Interviewer: The target is a ribonuclease P protein component from Bacteroidales: MAYPWRVVWSVNPHRPEVAQFLISVPKKRLRHAVDRVQMRRRCREAYRLSRHLLPSPCPGIDIAFIYVADAVTPYPKTLRAMTKMLSSISQAVLPR

The starting binder is a nanobody: EVQLVESGGGLVEAGGSLRLSCVASGLTSGIVYMAWFRQVPGQEREFVSHISTYNGSTYYADSVKGRFTISRDNAKNAMYLQMNELKPDDTAVYYCAAVRGGTLDMTSPDAFSFWGQGTQVTVSS

Predicted structure:
């Protein structure tokens, strides 16, 4: 877990060299749609700033970012979580 | 689908050694981690070790570190667990596990998708 997010990812052998992601912000976590949109936007921005942590070339991977906090959280927490999550994926798939 | 088959279990005296094997077959492309877990009746599965199929990175539970060595043969789609200095506390059913992805905690059974049927290891005093 990388609070306020968790990540689940898998290798997709049918789509080489492309990382794709989805973002899940469940209504159980954030009741108001504006808050869910805000956290999804922050997650996308953090990914854009951090995607260089994934290897180039990157194996085909599917990533799900899942919000686990019960309130909106500050952007720096999302950015730190994204760095941790992408570094973990990179370490798992990067040849030494 | 992925099928995992363990072998190499048996009865051994304390201080002895065993080598477990796990062979993966079926749709094995995209497996990222393989792992060993063990279970004593009445207890939950306990993490033993995992290995990355991409870069060979290994990780061990504290209880086996220095005594057990996980390794992989990519050509055979096989994973091994060399168990040295065995203790009666190592008695358990040992399971092979695999997954095509990950989470941040790869020591939980919940992180793994495919499981073998298990092989019994019994360490006598």
């Amino acid at each position: 877990m990388a609070y306020p997010w968790r990540v689940v990812w898998s290798v997709n052998p049918h789509r080489p060299e492309v990382a794709q992601f989805l973002i899940s912000v469940p209504k159980k976590r954030l009741r108001h749609a504006v808050d869910r949109v805000q956290m999804r936007r922050r997650c996308r921005e953090a990914y854009r700033l951090s995607r260089h942590l994934l290897p180039s070339p990157c194996p085909g991977i599917d990533i799900a970012f899942i919000y686990v906090a019960d309130a909106v959280t500050p952007y720096p927490k999302t950015l730190r979580a994204m760095t941790k999550m992408l570094s973990s994926i990179s370490q798992a798939v990067l040849p030494r | 689908e992925v099928q995992l088959v363990e072998s190499g279990g048996g009865l051994v005296e304390a201080g002895g050694s065993l080598r477990l094997s796990c062979v993966a077959s079926g749709l094995t492309s995209g497996i990222v981690y393989m792992a060993w877990f063990r279970q004593v009746p009445g207890q939950e599965r306990e993490f033993v070790s995992h290995i990355s199929t991409y870069n060979g990175s290994t990780y061990y539970a504290d209880s086996v570190k220095g005594r057990f060595t996980i390794s992989r043969d990519n050509a055979k789609n096989a994973m091994y667990l060399q168990m040295n200095e065995l203790k009666p506390d190592d008695t358990a059913v040992y399971y092979c596990a695999a997954v095509r992805g990950g989470t941040l905690d790869m020591t939980s059974p919940d992180a793994f998708s495919f499981w073998g049927q298990g092989t019994q290891v019994t360490v006598s005093s």

Where do they meet?

Designer: Structures and effects on binding here all come from computation, not measurement. Numbering runs sequentially along each chain, without an antibody scheme. The binder's CDR3 loop follows the target strand from Val7 to Val11, which CDR1 also touches. CDR2 meets the end of a target helix and its tail, from Gln91 to Arg96.

Interviewer: The first step changes the binder with N55M. What happens?

Designer: It is expected to hurt badly. Asn55, in CDR2, hydrogen-bonds to the backbone of the target's Gln91 and Leu94 and rests against Pro95 and Arg96. Methionine has no amide to make those bonds, which may be why no reliable binding arrangement emerges.

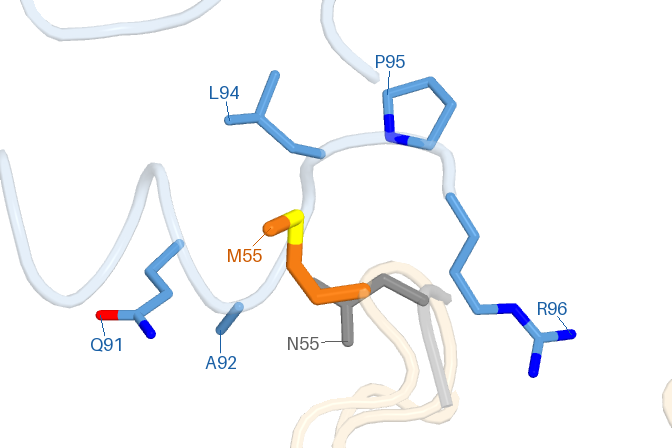
N55M near target Gln91, Leu94, Pro95 and Arg96, with the old side chain gray, the new one orange and target residues blue. Dashes in these pictures mark polar contacts in a single prediction; only those that persist from model to model count as bonds in the text.

Interviewer: And V32L, in CDR1?

Designer: The modelled interaction gets much weaker. Val32 sits against the target's Trp9 and Val11, whereas the leucine variant has no dependable placement. Both are hydrophobic, so the extra length is the likely problem.

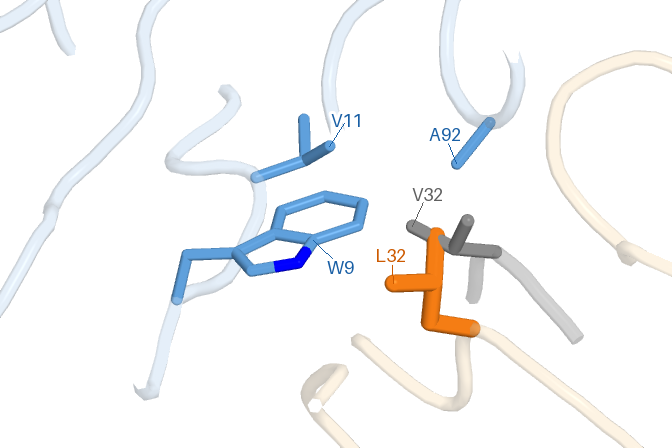
V32L beside target Trp9, Val11 and Ala92.

Interviewer: What about S29D with L104G?

Designer: The pair scores far below the start, and its position on the target is uncertain. Ser29, in CDR1, has no consistent contact here, but Leu104, in CDR3, touches the target's Met1, Ala2, Val7, Lys84 and Met85. Glycine removes that packing, though either change could be responsible.

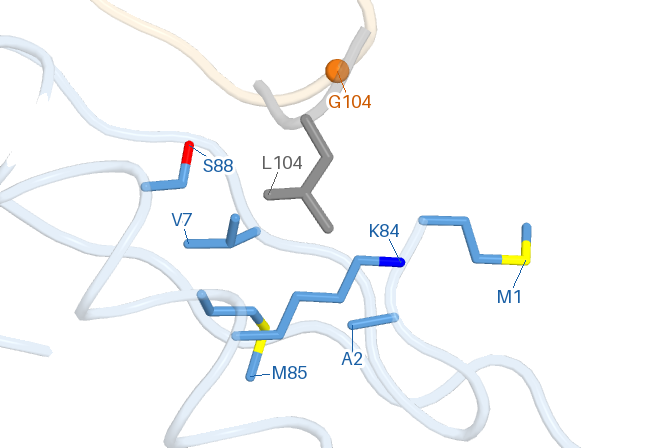
L104G, overlaid on the earlier design's pose, near target Met1, Val7, Lys84 and Met85.

Interviewer: How does G102W fare?

Designer: It is predicted to bind far more weakly, with no convincing complex. Gly102, in CDR3, makes two hydrogen bonds with the target's Trp9, one of them backbone to backbone. That close approach probably leaves no room for tryptophan.

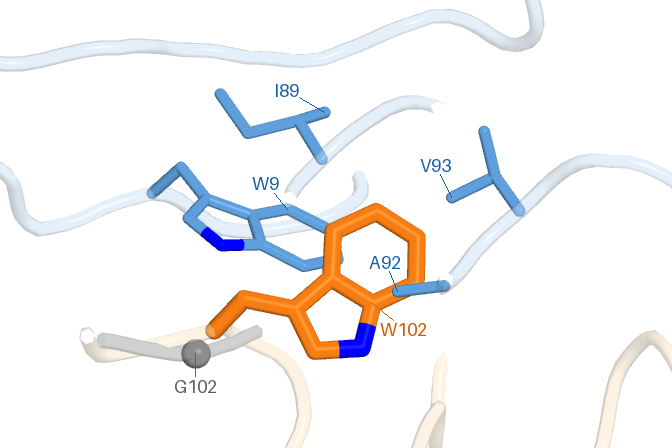
G102W, overlaid on the earlier design's pose, near target Trp9, Ile89, Ala92 and Val93.

Interviewer: And G102S, together with S57E?

Designer: This also scores far below the start, without a reliable pose. Ser57, in CDR2, only grazes the target's Arg96, and glutamate might seem a good partner for that positive charge. Even serine may disturb Gly102's pairing with Trp9, but the two effects cannot be separated.

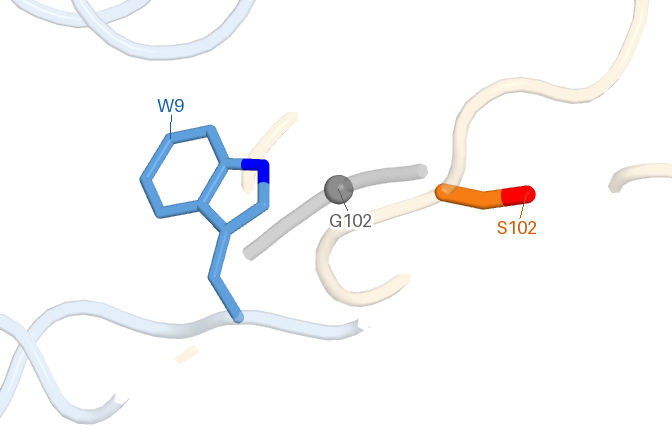
G102S beside target Trp9.

Interviewer: What do T103V and L104F do?

Designer: Together they are expected to hurt greatly. In CDR3, Thr103 lies against the target's Val8, while Leu104 sits between the target's N-terminus and helix. The variant finds no clear placement. A rigid ring may not fit there, or threonine's hydroxyl may matter.

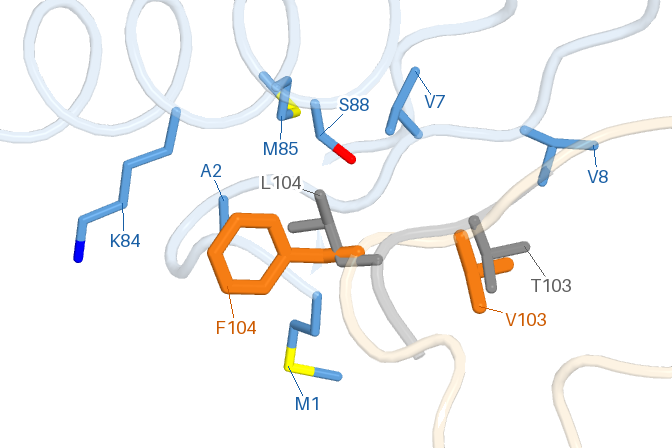
T103V and L104F near target Met1, Val7, Val8, Lys84 and Met85.

Interviewer: Next, G30V with Y54I?

Designer: The modelled interaction gets stronger, making this the best design so far. In CDR1, Gly30 only brushes the target's Val11, whereas Val30 packs against Pro13. In CDR2, Tyr54 touches the target's Val11 and Val93, and Ile54 keeps Val93. Branched hydrophobic side chains plausibly suit these nonpolar surfaces, but neither change can take the credit alone. Both carry forward.

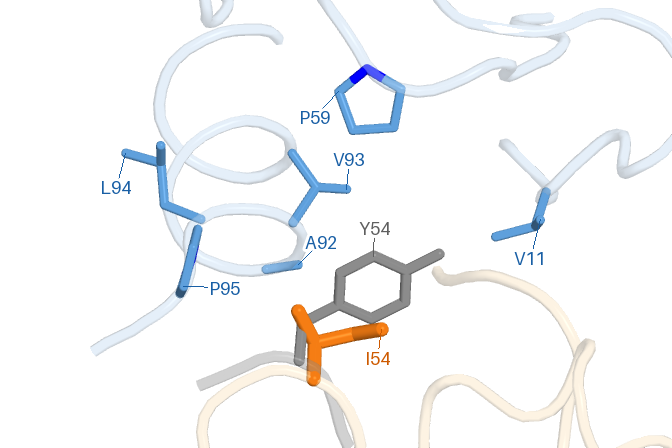
Y54I near target Val11, Ala92, Val93 and Leu94.

Interviewer: On that background, what does R100Y do?

Designer: It scores above the best design so far and is kept. Arginine and tyrosine at this CDR3 position make the same backbone hydrogen bond with the target's Val11. The differences are in CDR1: Ser29 gains a hydrogen bond to Val11's backbone and contact with Pro13, while Val30 shifts from Pro13 to Val11. The benefit may be indirect, through how the loops sit.

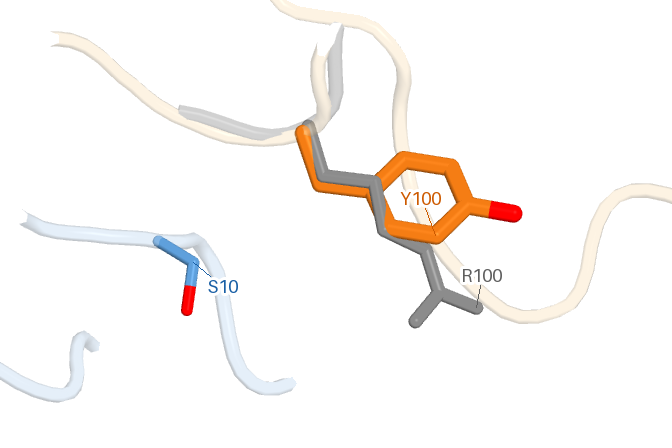
R100Y beside target Ser10.

Interviewer: And Y100I at the same position?

Designer: Predicted binding is much weaker. Ile100 keeps the bond with Val11 and adds contact with the target's Ser10. Val30 regains Pro13, and Asn55 gains a bond to Leu94's backbone. However, Ser29 loses its contacts and Gly102 loses one bond to Trp9. Isoleucine branches nearer the backbone than arginine or tyrosine and might strain the loop, but the contacts do not fully explain the drop.

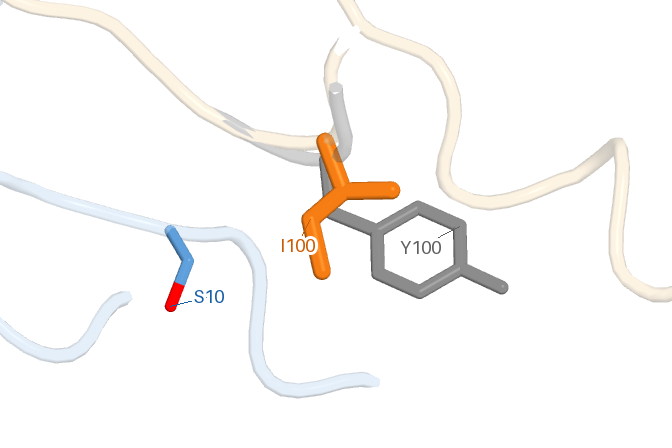
Y100I beside target Ser10.

Interviewer: What about G102M?

Designer: It scores far below the best design so far. A credible complex pairing Gly102 with Trp9 gives way to an uncertain one. Flexible methionine fares poorly, as tryptophan does, suggesting that the position needs glycine's lack of a side chain.

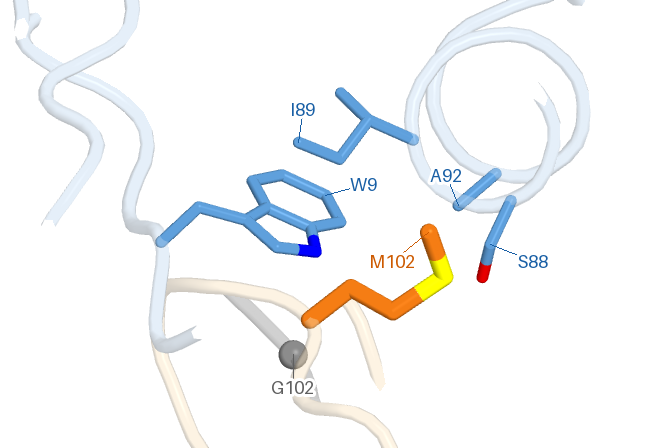
G102M, overlaid on the earlier design's pose, near target Trp9, Ser88, Ile89 and Ala92.

Interviewer: And S29I with N55D?

Designer: The modelled interaction weakens sharply, and no trustworthy pose remains. Isoleucine cannot make Ser29's side-chain bond to the target's Val11. Asn55 currently rests against the target's Pro95 and Arg96, and aspartate keeps its shape but swaps a hydrogen-bond donor for a negative charge. Either change could be the cause.

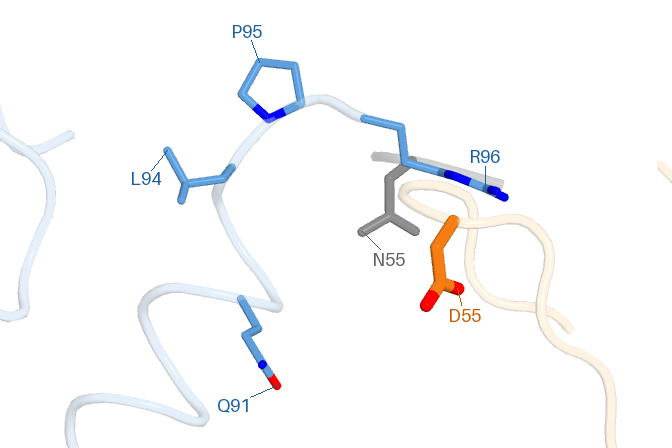
N55D near target Gln91, Leu94, Pro95 and Arg96.

Interviewer: How does I54V compare?

Designer: It scores about the same, so isoleucine stays. In this design Ile54 only skims the target's Ala92 through Pro95, and Val54 packs against Val93. Either branched hydrophobic residue seems adequate.

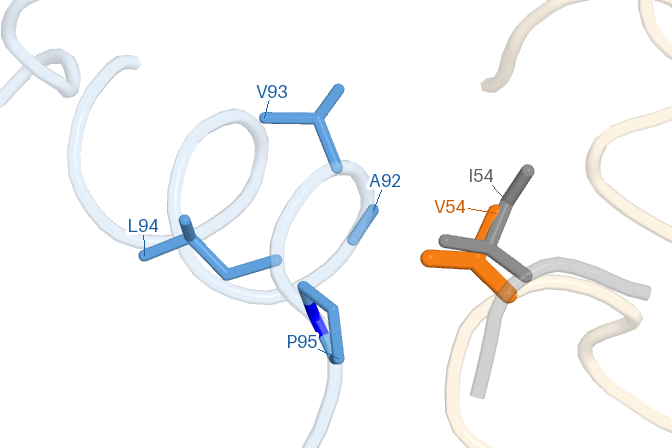
I54V near target Ala92, Val93, Leu94 and Pro95.

Interviewer: What about S29D by itself?

Designer: It is expected to hurt severely. Ser29 bonds to Val11's backbone and touches Pro13, while the aspartate variant cannot be placed reliably. A charge may be costly beside those nonpolar target residues. That is another reason not to blame L104G alone for the earlier pair.

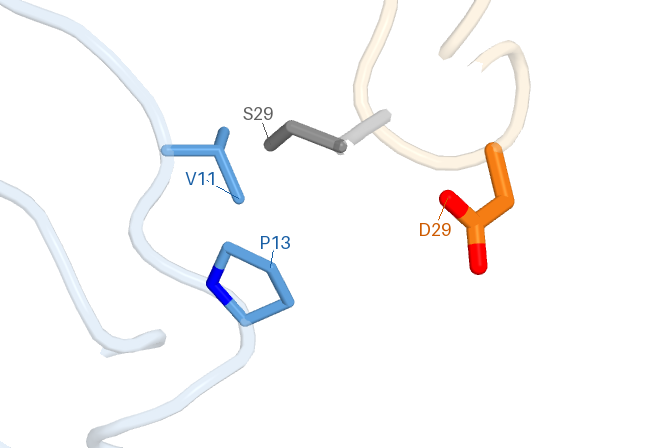
S29D, overlaid on the earlier design's pose, near target Val11 and Pro13.

Interviewer: And N55S?

Designer: The design is predicted to bind much more weakly. It also sits differently: where Asn55 touches the target's Pro95 and Arg96, Ser55 touches Gln20 and hydrogen-bonds to Asp62. With the methionine and aspartate variants, this suggests that asparagine's size and neutral amide help hold CDR2 at the helix end.

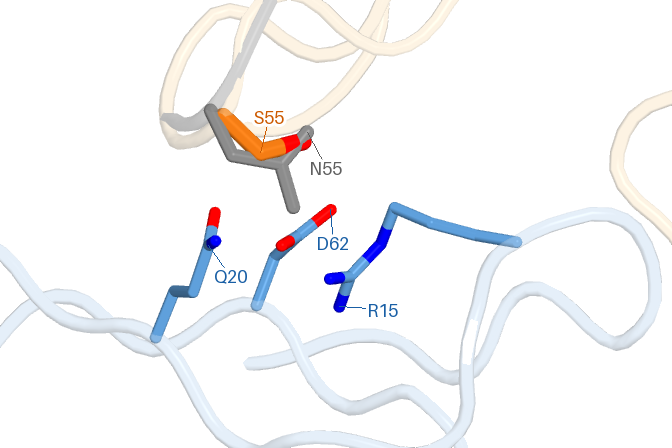
N55S near target Arg15, Gln20 and Asp62, with the two designs superimposed.

Interviewer: What does I54R do?

Designer: It scores below the best design so far. Arg54 packs against the target's Ala92 and Val93, which Ile54 only skims, and Val30 regains Pro13. Meanwhile Ser29 loses its contacts and Asn55 loses Pro95. This nonpolar patch probably suits isoleucine or valine better than a long, charged side chain.

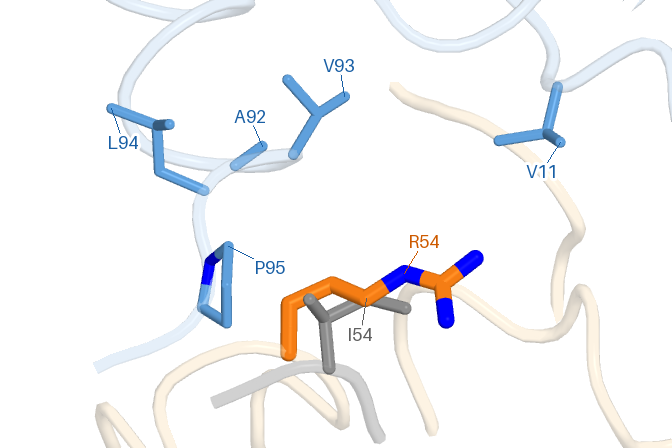
I54R near target Val11, Ala92, Val93 and Leu94.

Interviewer: And G101V, in CDR3?

Designer: This change is expected to help, and it is kept. Gly101 has only glancing contact with the target's Trp9 through Val11, whereas Val101 packs against Val8. Val30 regains Pro13, Tyr33 touches the target's Ala92, and Ser52 bonds to Ala92's backbone. The new hydrophobic contact may seat the binder better. Ser29 loses its contacts and Asn55 loses Pro95 here too, so those losses alone cannot explain the setbacks with Y100I or I54R.

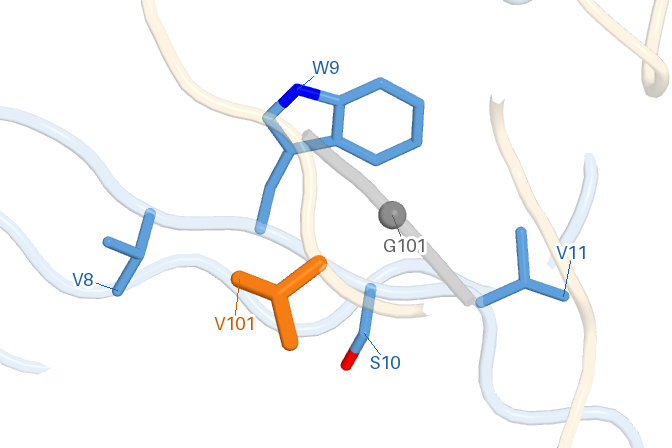
G101V beside target Val8, Trp9, Ser10 and Val11.

Interviewer: Which design comes out best overall?

Designer: That one, carrying G30V, Y54I, R100Y and G101V. It scores far above the start, with a confidently modelled interface: EVQLVESGGGLVEAGGSLRLSCVASGLTSVIVYMAWFRQVPGQEREFVSHISTINGSTYYADSVKGRFTISRDNAKNAMYLQMNELKPDDTAVYYCAAVYVGTLDMTSPDAFSFWGQGTQVTVSS

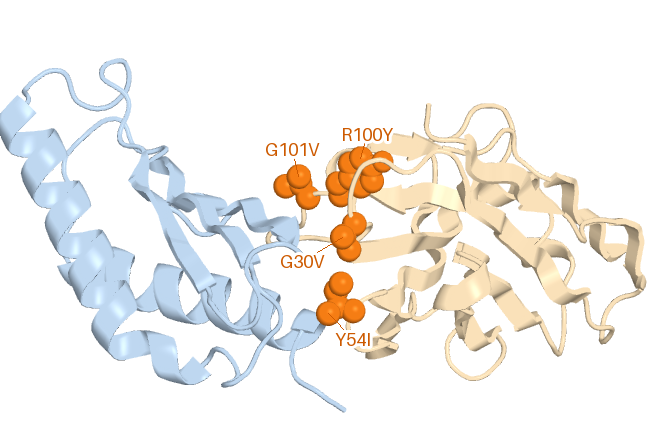
The final complex, with the target pale blue, the binder pale orange and side chains that differ from the start as orange spheres.

Interviewer: So what does this target want from a binder?

Designer: Along the target's strand, the predictions favor glycine at binder position 102 for backbone pairing with Trp9, and compact hydrophobic residues nearby: Val101 against Val8, Val32 against Trp9 and Val30 against Val11 and Pro13. Tyrosine does best of the residues tried at 100, perhaps indirectly. Leu104, touching Met1, Ala2 and Lys84, looks worth keeping, although it is never changed alone.

At the helix end, they favor isoleucine or valine at 54 against Val93, and Asn55 bonding to the backbone of Gln91, Ala92 and Leu94. Tyr33, Ser52 and Ser57 add supporting contacts.

They disfavor side chains at 102, replacing Asn55, leucine at 32, isoleucine at 100, aspartate at 29 and arginine at 54.